Client: The target is the topoisomerase DNA-binding C4 zinc finger domain protein from Bacillota.

Target sequence: MKKKKNRKQLPEVICPYCGKKAVLRPASYLYGEKRIFTPETMFYVCSGYPDCNAYVSANQKNHRPLGIMADGELRNLRIQTHRALREIWTQGYMTKNSTYHWLSGKLALPEKETHVAMFSTYRCRETIRLANELLEERKEMEKKKQKGKPKGETKSHDNESHGTRYVSASGL

Starting minibinder: MTPFEREVLRRARSIRKDAEELALVAEELAKTSGGNYAGFLKERAIMISFEIEDKALDLKRLIERNL

Predicted starting complex, target first:
Amino acid sequence: MKKKKNRKQLPEVICPYCGKKAVLRPASYLYGEKRIFTPETMFYVCSGYPDCNAYVSANQKNHRPLGIMADGELRNLRIQTHRALREIWTQGYMTKNSTYHWLSGKLALPEKETHVAMFSTYRCRETIRLANELLEERKEMEKKKQKGKPKGETKSHDNESHGTRYVSASGL
Amino acid sequence: MTPFEREVLRRARSIRKDAEELALVAEELAKTSGGNYAGFLKERAIMISFEIEDKALDLKRLIERNL
Repeated sequence: MKKKKNRKQLPEVICPYCGKKAVLRPASYLYGEKRIFTPETMFYVCSGYPDCNAYVSANQKNHRPLGIMADGELRNLRIQTHRALREIWTQGYMTKNSTYHWLSGKLALPEKETHVAMFSTYRCRETIRLANELLEERKEMEKKKQKGKPKGETKSHDNESHGTRYVSASGL
Repeated sequence: MTPFEREVLRRARSIRKDAEELALVAEELAKTSGGNYAGFLKERAIMISFEIEDKALDLKRLIERNL
């Protein structure tokens, strides 16, 4: 017979939206019984749910929260934050690791706390602003460098001049 | 096998695992007509897609450095 976990060692989680306590719940509480979840898939859910739809995933082993509780708007905003940051390394301006090091400095956070899953609405919006500012600066620098290059001759195959045509070939 | 070959294989297998999870999420989304669960599935699919893209880019760069 397995011992029950000592609940006095788990943190008390308070919903940042309404101030009510959060309750550790299985995924079925939020979504119903779904085969993609294991029995260990747990969330801290606001006790005001569904009127307050804030929750956060729990660690499978120790049941500690895996970040700050988020409602639907914050969860979507975190996706937008990921997208903005990813432009920095997919465009090659920095590596992913360097981008997060840069971000931690800009936000004045320790690197171990610089995870989008832990970000509030304010930090997400600040991160998006900072990322977009960096991207615009780097795009401006690329335009200045490209203006200094001689224009290439039109080639017989597909009138290719540079790689930009391949990127937008879909025209959608 | 070399350390390079072992690392390439490890990374490729990680991408395969992510693609398998994405397929499960996509199958669930196809059976879901909306609501809170559909929103969760769409968000999950986007995040898994980001992870696959990042891992693929890193793997490509690893191989390029060893040409």

Consultant: Every structure and effect we discuss is predicted, and none comes from measurement.

Client: In the first round, what does K31→Q + D54→V do to the binder's affinity for the target?

Consultant: It sharply lowers predicted affinity, leaving no dependable binding pose. Binder D54 forms salt bridges with target R86 and K96 and a hydrogen bond with W89, none of which valine's side chain can make. Binder K31 only sits near a like charge, target R35, so D54→V is the likelier culprit, though the pairing leaves that unproven.

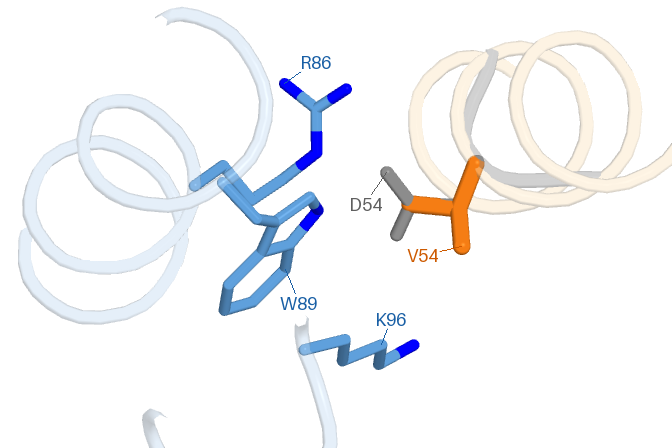
D54→V, overlaid on the earlier pose near target R86, W89 and K96, with the old side chain gray, the new one orange and target residues blue. Throughout, dashed lines are the polar contacts of just the one model drawn; only those that persist from model to model count as bonds in the text.

Client: Does Y37→W + M47→H improve binding?

Consultant: No, predicted binding is far worse. In the starting design, binder Y37 rests against target Y31, K34, I36 and F37, and binder M47 against target H82. The variant cannot be placed reliably. Tryptophan's bulk or histidine's polarity could be responsible.

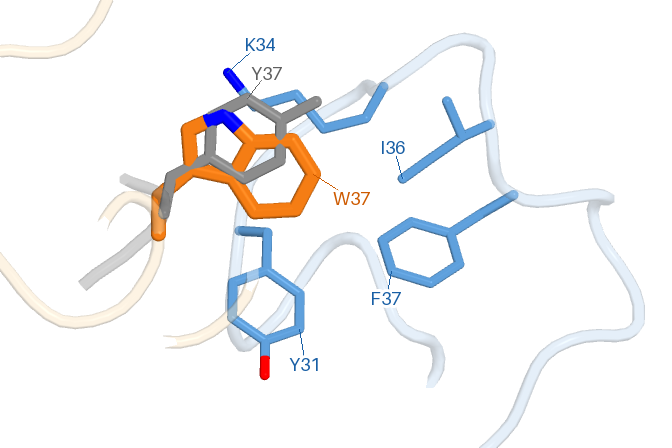
Y37→W beside target Y31, K34, I36 and F37.

Client: Would N36→R + I52→V be a gain or a loss?

Consultant: A predicted gain, and both mutations carry forward. On the binder's second helix, N36 touches target Y31 and hydrogen-bonds to Y49. The longer arginine instead bonds to the backbone of target P50 and lies against N53. Target R35 loses both its salt bridge with binder E28 and its like-charge encounter with binder K31. Position 52 makes no lasting contact either way, so arginine is the more plausible contributor.

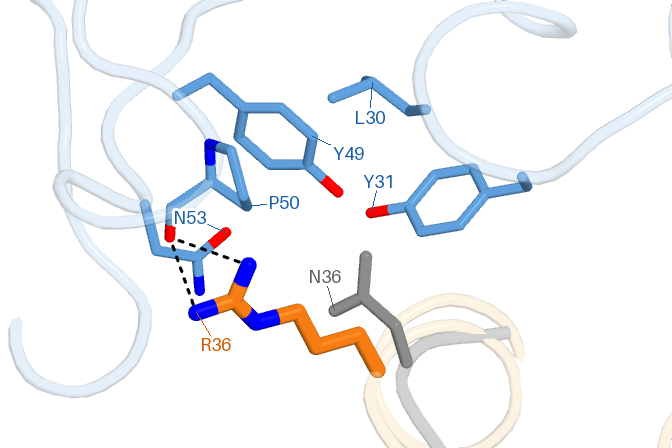
N36→R among target Y31, Y49, P50 and N53.

Client: What does G39→Q do to affinity?

Consultant: It raises predicted affinity and joins the best design so far. Neither residue touches the target consistently, so contacts don't explain this. Glycine is flexible and favors helices poorly, and glutamine may steady the second helix.

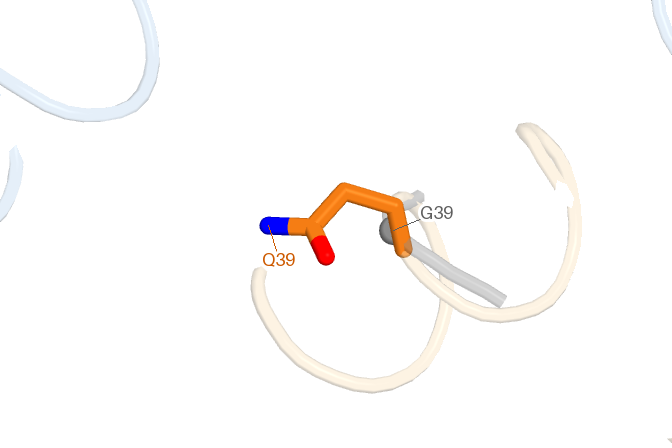
G39→Q, with no target residue close enough to be drawn.

Client: Does I46→Y improve binding?

Consultant: No, it makes modelled binding much worse. Binder I46 only grazes target I79 and R83, yet with tyrosine no credible pose emerges. A light contact need not mean spare room, and the large ring may not fit against this target helix.

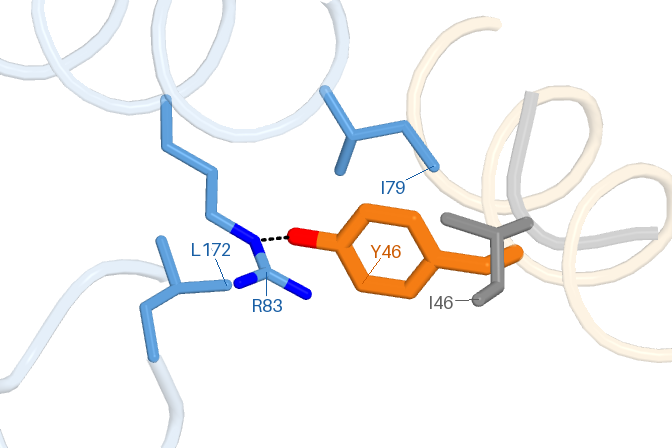
I46→Y near target I79, R83 and L172.

Client: Would F40→I + E43→T be a gain or a loss?

Consultant: A large predicted loss, with the binder's placement left uncertain. Binder F40 nestles among target aromatics Y31, F37 and F43, while binder E43 lies against target I79. Both replacements are shorter and branch near the backbone, which could cost reach as well as helix stability.

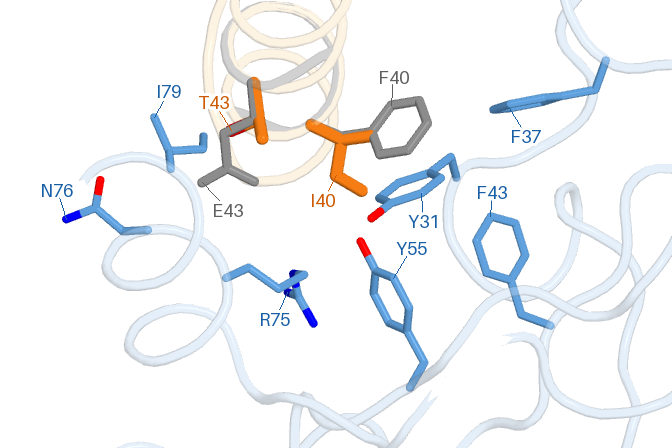
F40→I + E43→T, overlaid on the earlier pose near target Y31, F37, F43 and I79.

Client: What does R36→A do to affinity?

Consultant: It lowers computed affinity. Alanine gives up arginine's contacts with target P50 and N53 and merely brushes Y31 and Y49. The binder shifts, and its E51 gains a salt bridge with target K96, without making up the difference. This suggests that contact with the target loop around P50 is useful.

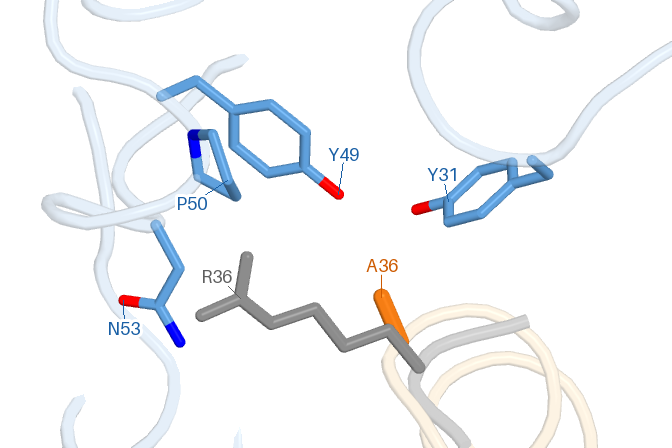
R36→A beside target Y31, Y49, P50 and N53.

Client: Does E28→V + I46→M improve binding?

Consultant: No, binding is expected to be far worse. E28, on the binder's first helix, leans on target I36, and valine loses that contact. Methionine at 46 skims target I79 and R83 much as isoleucine does. The binder moves, so its F40 gains target Y55 while its Y37 loses target K34, I36 and F37. A loosened hold on that loop may explain the drop, but either mutation could cause it.

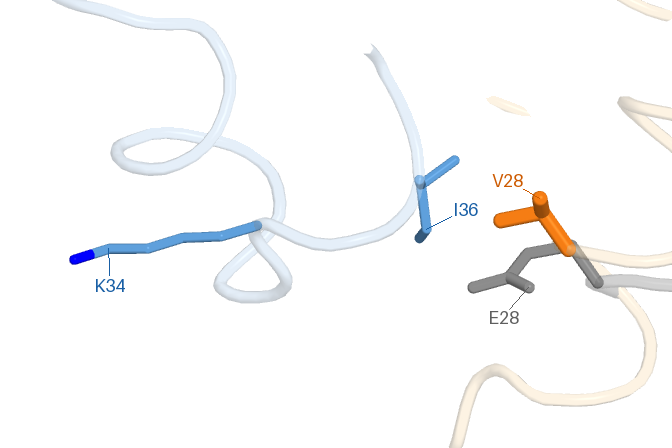
E28→V near target K34 and I36.

Client: Would Y37→M + E53→W be a gain or a loss?

Consultant: A heavy loss in the prediction, with no trustworthy pose. The pair removes both the ring lying against target Y31, K34, I36 and F37 and binder E53's salt bridge with target R86. Their shares can't be separated.

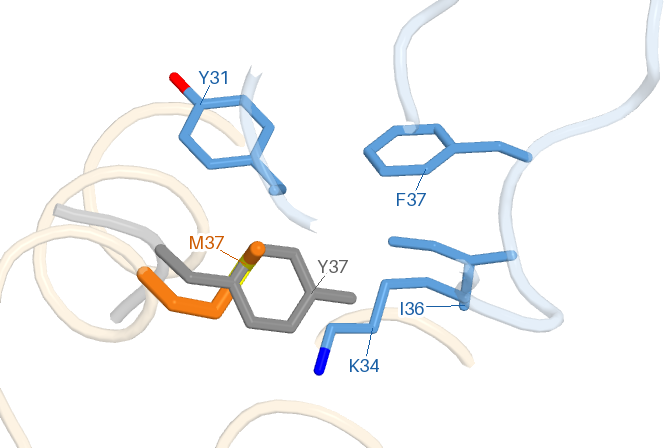
Y37→M, overlaid on the earlier pose near target Y31, K34, I36 and F37.

Client: What does F40→Y + E43→H do to affinity?

Consultant: It greatly lowers predicted affinity. Tyrosine keeps phenylalanine's contacts with target Y31 and F37 but loses F43. Histidine keeps target I79 and adds R75 and a hydrogen bond to N76, so extra contacts are no guarantee. Perhaps the hydroxyl suits the aromatic patch poorly, or removing an acid near target R75 is costly.

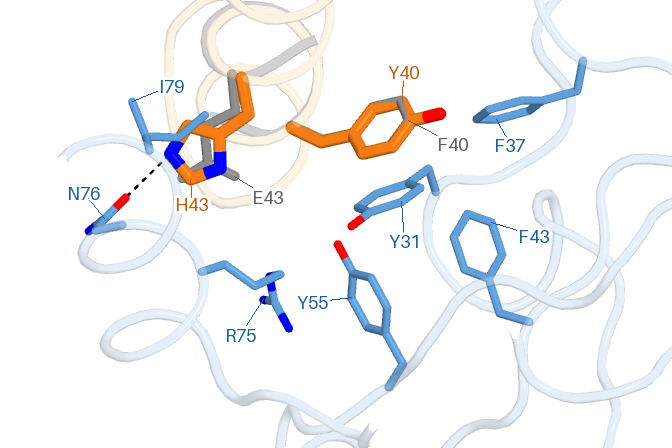
F40→Y + E43→H among target Y31, F37, F43, R75, N76 and I79.

Client: Does L57→M + D58→S improve binding?

Consultant: No, predicted binding is worse. Binder L57 lightly touches target W89 and T90, whereas methionine settles against T90. Neither aspartate nor serine at 58 has a stable target partner. The contacts offer no clear explanation.

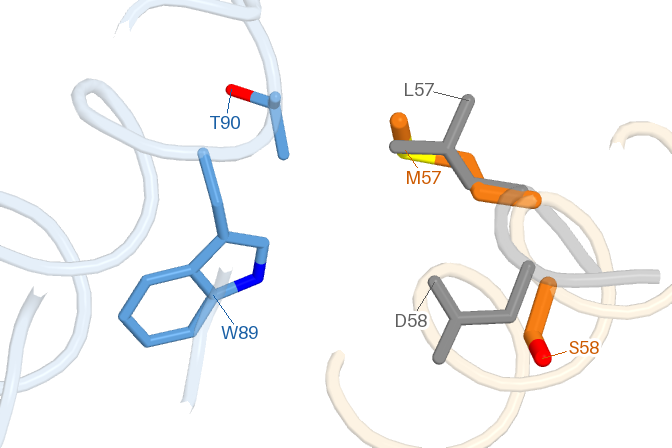
L57→M + D58→S near target W89 and T90.

Client: Would E28→D + E53→R be a gain or a loss?

Consultant: A large computed loss, and the binder finds no convincing position. Arginine replaces an acid paired with target R86, presumably turning attraction into repulsion. Aspartate also shortens the side chain that reaches target I36, so both mutations may contribute.

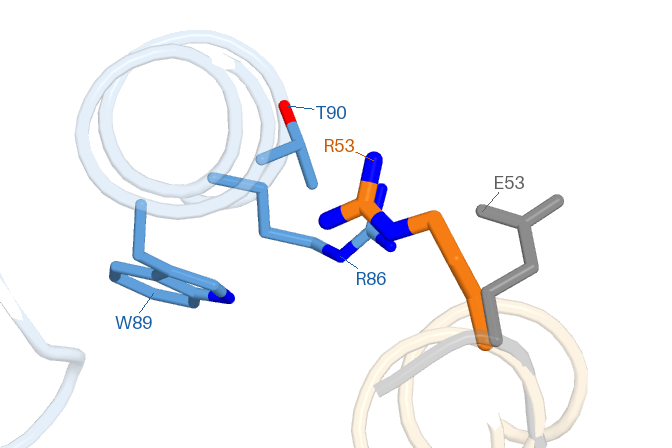
E53→R, overlaid on the earlier pose near target R86, W89 and T90.

Client: What does Y37→R + R44→Q do to affinity?

Consultant: It raises predicted affinity, and both mutations enter the best design so far. Of tyrosine's partners, target Y31, K34, I36 and F37, arginine keeps only Y31. Binder Q44 lightly meets target F37 and F43, where R44 has no regular contact.

The binder also repositions. Its F40 leaves target F37, but on its first helix, L24 and V25 now meet target I36, and K17 hydrogen-bonds to the backbone of target T38. The benefit may come from the first helix taking over this loop, though neither mutation can be credited alone.

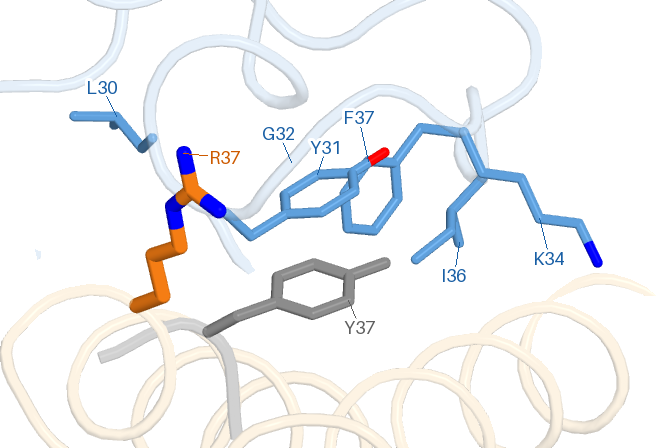
Y37→R beside target Y31, K34, I36 and F37.

Client: Does L41→Y improve binding?

Consultant: No, modelled binding is far worse. Leucine rests on target Y31; tyrosine keeps that contact, bonds to Y31's backbone and reaches I36. However, binder E28 trades target Y31 for K34, binder K17 loses target T38, and binder F40 loses target A27. The larger ring seems to gain local contacts at its neighbors' expense.

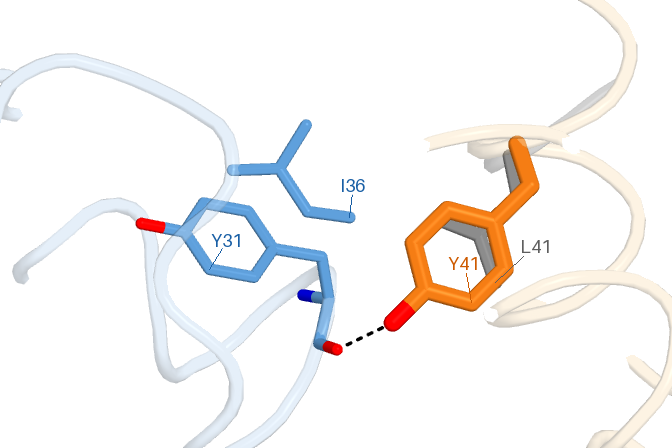
L41→Y beside target Y31 and I36.

Client: Would E21→Q + I48→G be a gain or a loss?

Consultant: Neither one, by the prediction, so the pair is not kept. Glutamine retains E21's contact with target F37 and bonds to the backbone of I36, while glycine loses I48's faint touch on target F37. Binder K17 and V25 let go of target T38 and I36, respectively, and binder D58 nears the like charge of target E160. These changes may roughly cancel.

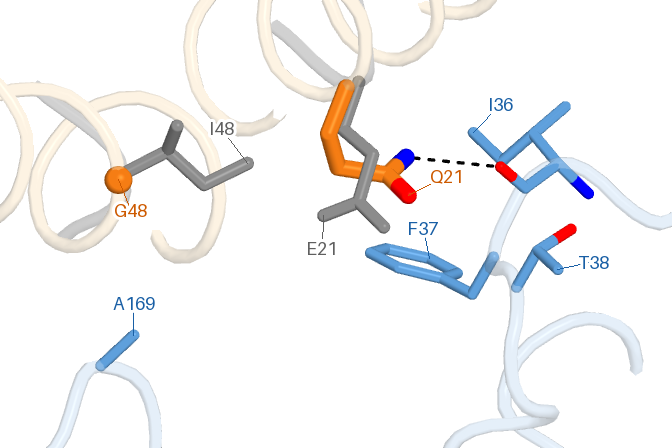
E21→Q + I48→G near target I36, F37, T38 and A169.

Client: What does R61→V do to affinity?

Consultant: Nothing meaningful; predicted affinity holds steady, and R61 stays. Valine drops arginine's glancing contacts with target W89, T90 and G92. Binder L57 loses target T90, while binder D54, K55 and D58 pick up target Y166. Position 61 appears peripheral.

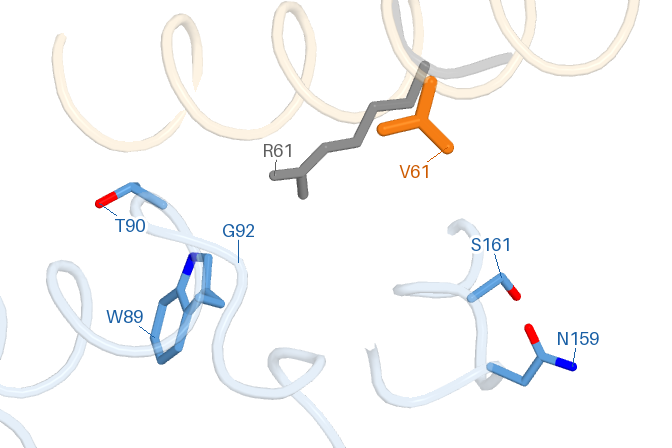
R61→V near target W89, T90 and G92.

Client: Does R36→P improve binding?

Consultant: No, it's predicted to be roughly neutral, so R36 stays. Proline keeps contact with target Y49 and P50 but loses N53 and the hydrogen bond to P50's backbone. Binder F40 also loses target A27. The hydrogen bond therefore looks dispensable here. Snug contact with this loop, which alanine lacks, may matter more, although the alanine result comes from an earlier design.

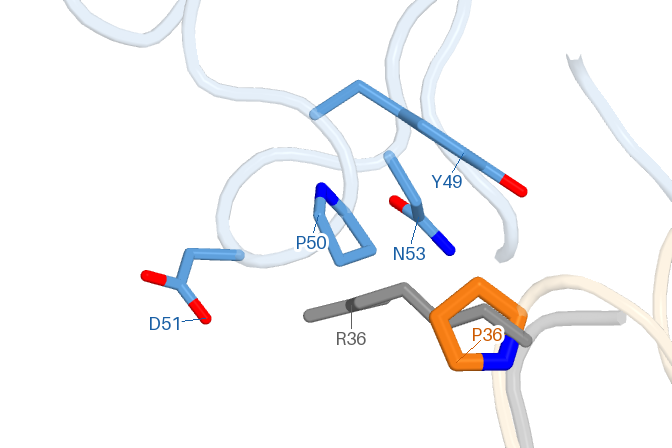
R36→P beside target Y49, P50, D51 and N53.

Client: Which design is best overall?

Consultant: The one from round thirteen, carrying N36→R + Y37→R + G39→Q + R44→Q + I52→V. It is predicted to bind far better than the starting design, with a confidently modelled interface.

Final sequence: MTPFEREVLRRARSIRKDAEELALVAEELAKTSGGRRAQFLKEQAIMISFEVEDKALDLKRLIERNL

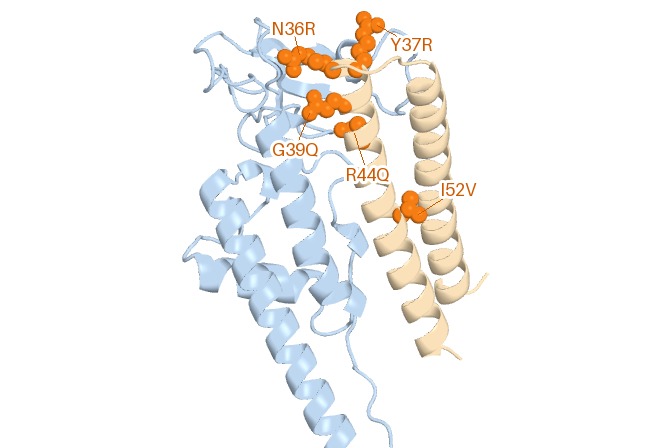
The whole final complex, with the target pale blue, the binder pale orange and side chains that differ from the start as orange spheres.

Client: So what does this target want from a binder?

Consultant: The predictions favor a second helix that combines hydrophobic side chains with well-placed acids. Binder F40 sits among target A27, L30, Y31, F43 and Y55, with binder L41 also on Y31. Binder I46, M47 and F50 cover the target helix around I79 and H82, though no round tests F50. Among the binder's acids, E43 pairs with target R75, E53 and D54 pair with target R86, and D54 also hydrogen-bonds to target W89.

Around that center, they favor arginine or proline at binder 36 against target Y49 and P50, and glutamine over glycine at 39, which bonds to target N53 in the final model. Position 37 need not be aromatic, since arginine does well alongside Q44. The first helix then holds the target loop from I36 to T38 through hydrophobic L24 and V25 and the long side chains of K17, E21 and E28.

The predictions argue most directly against tyrosine at binder 41 or 46, where medium-sized aliphatic side chains fare much better. They also discourage replacing F40 or the acids at 28, 43, 53 and 54, although that evidence comes entirely from paired mutations.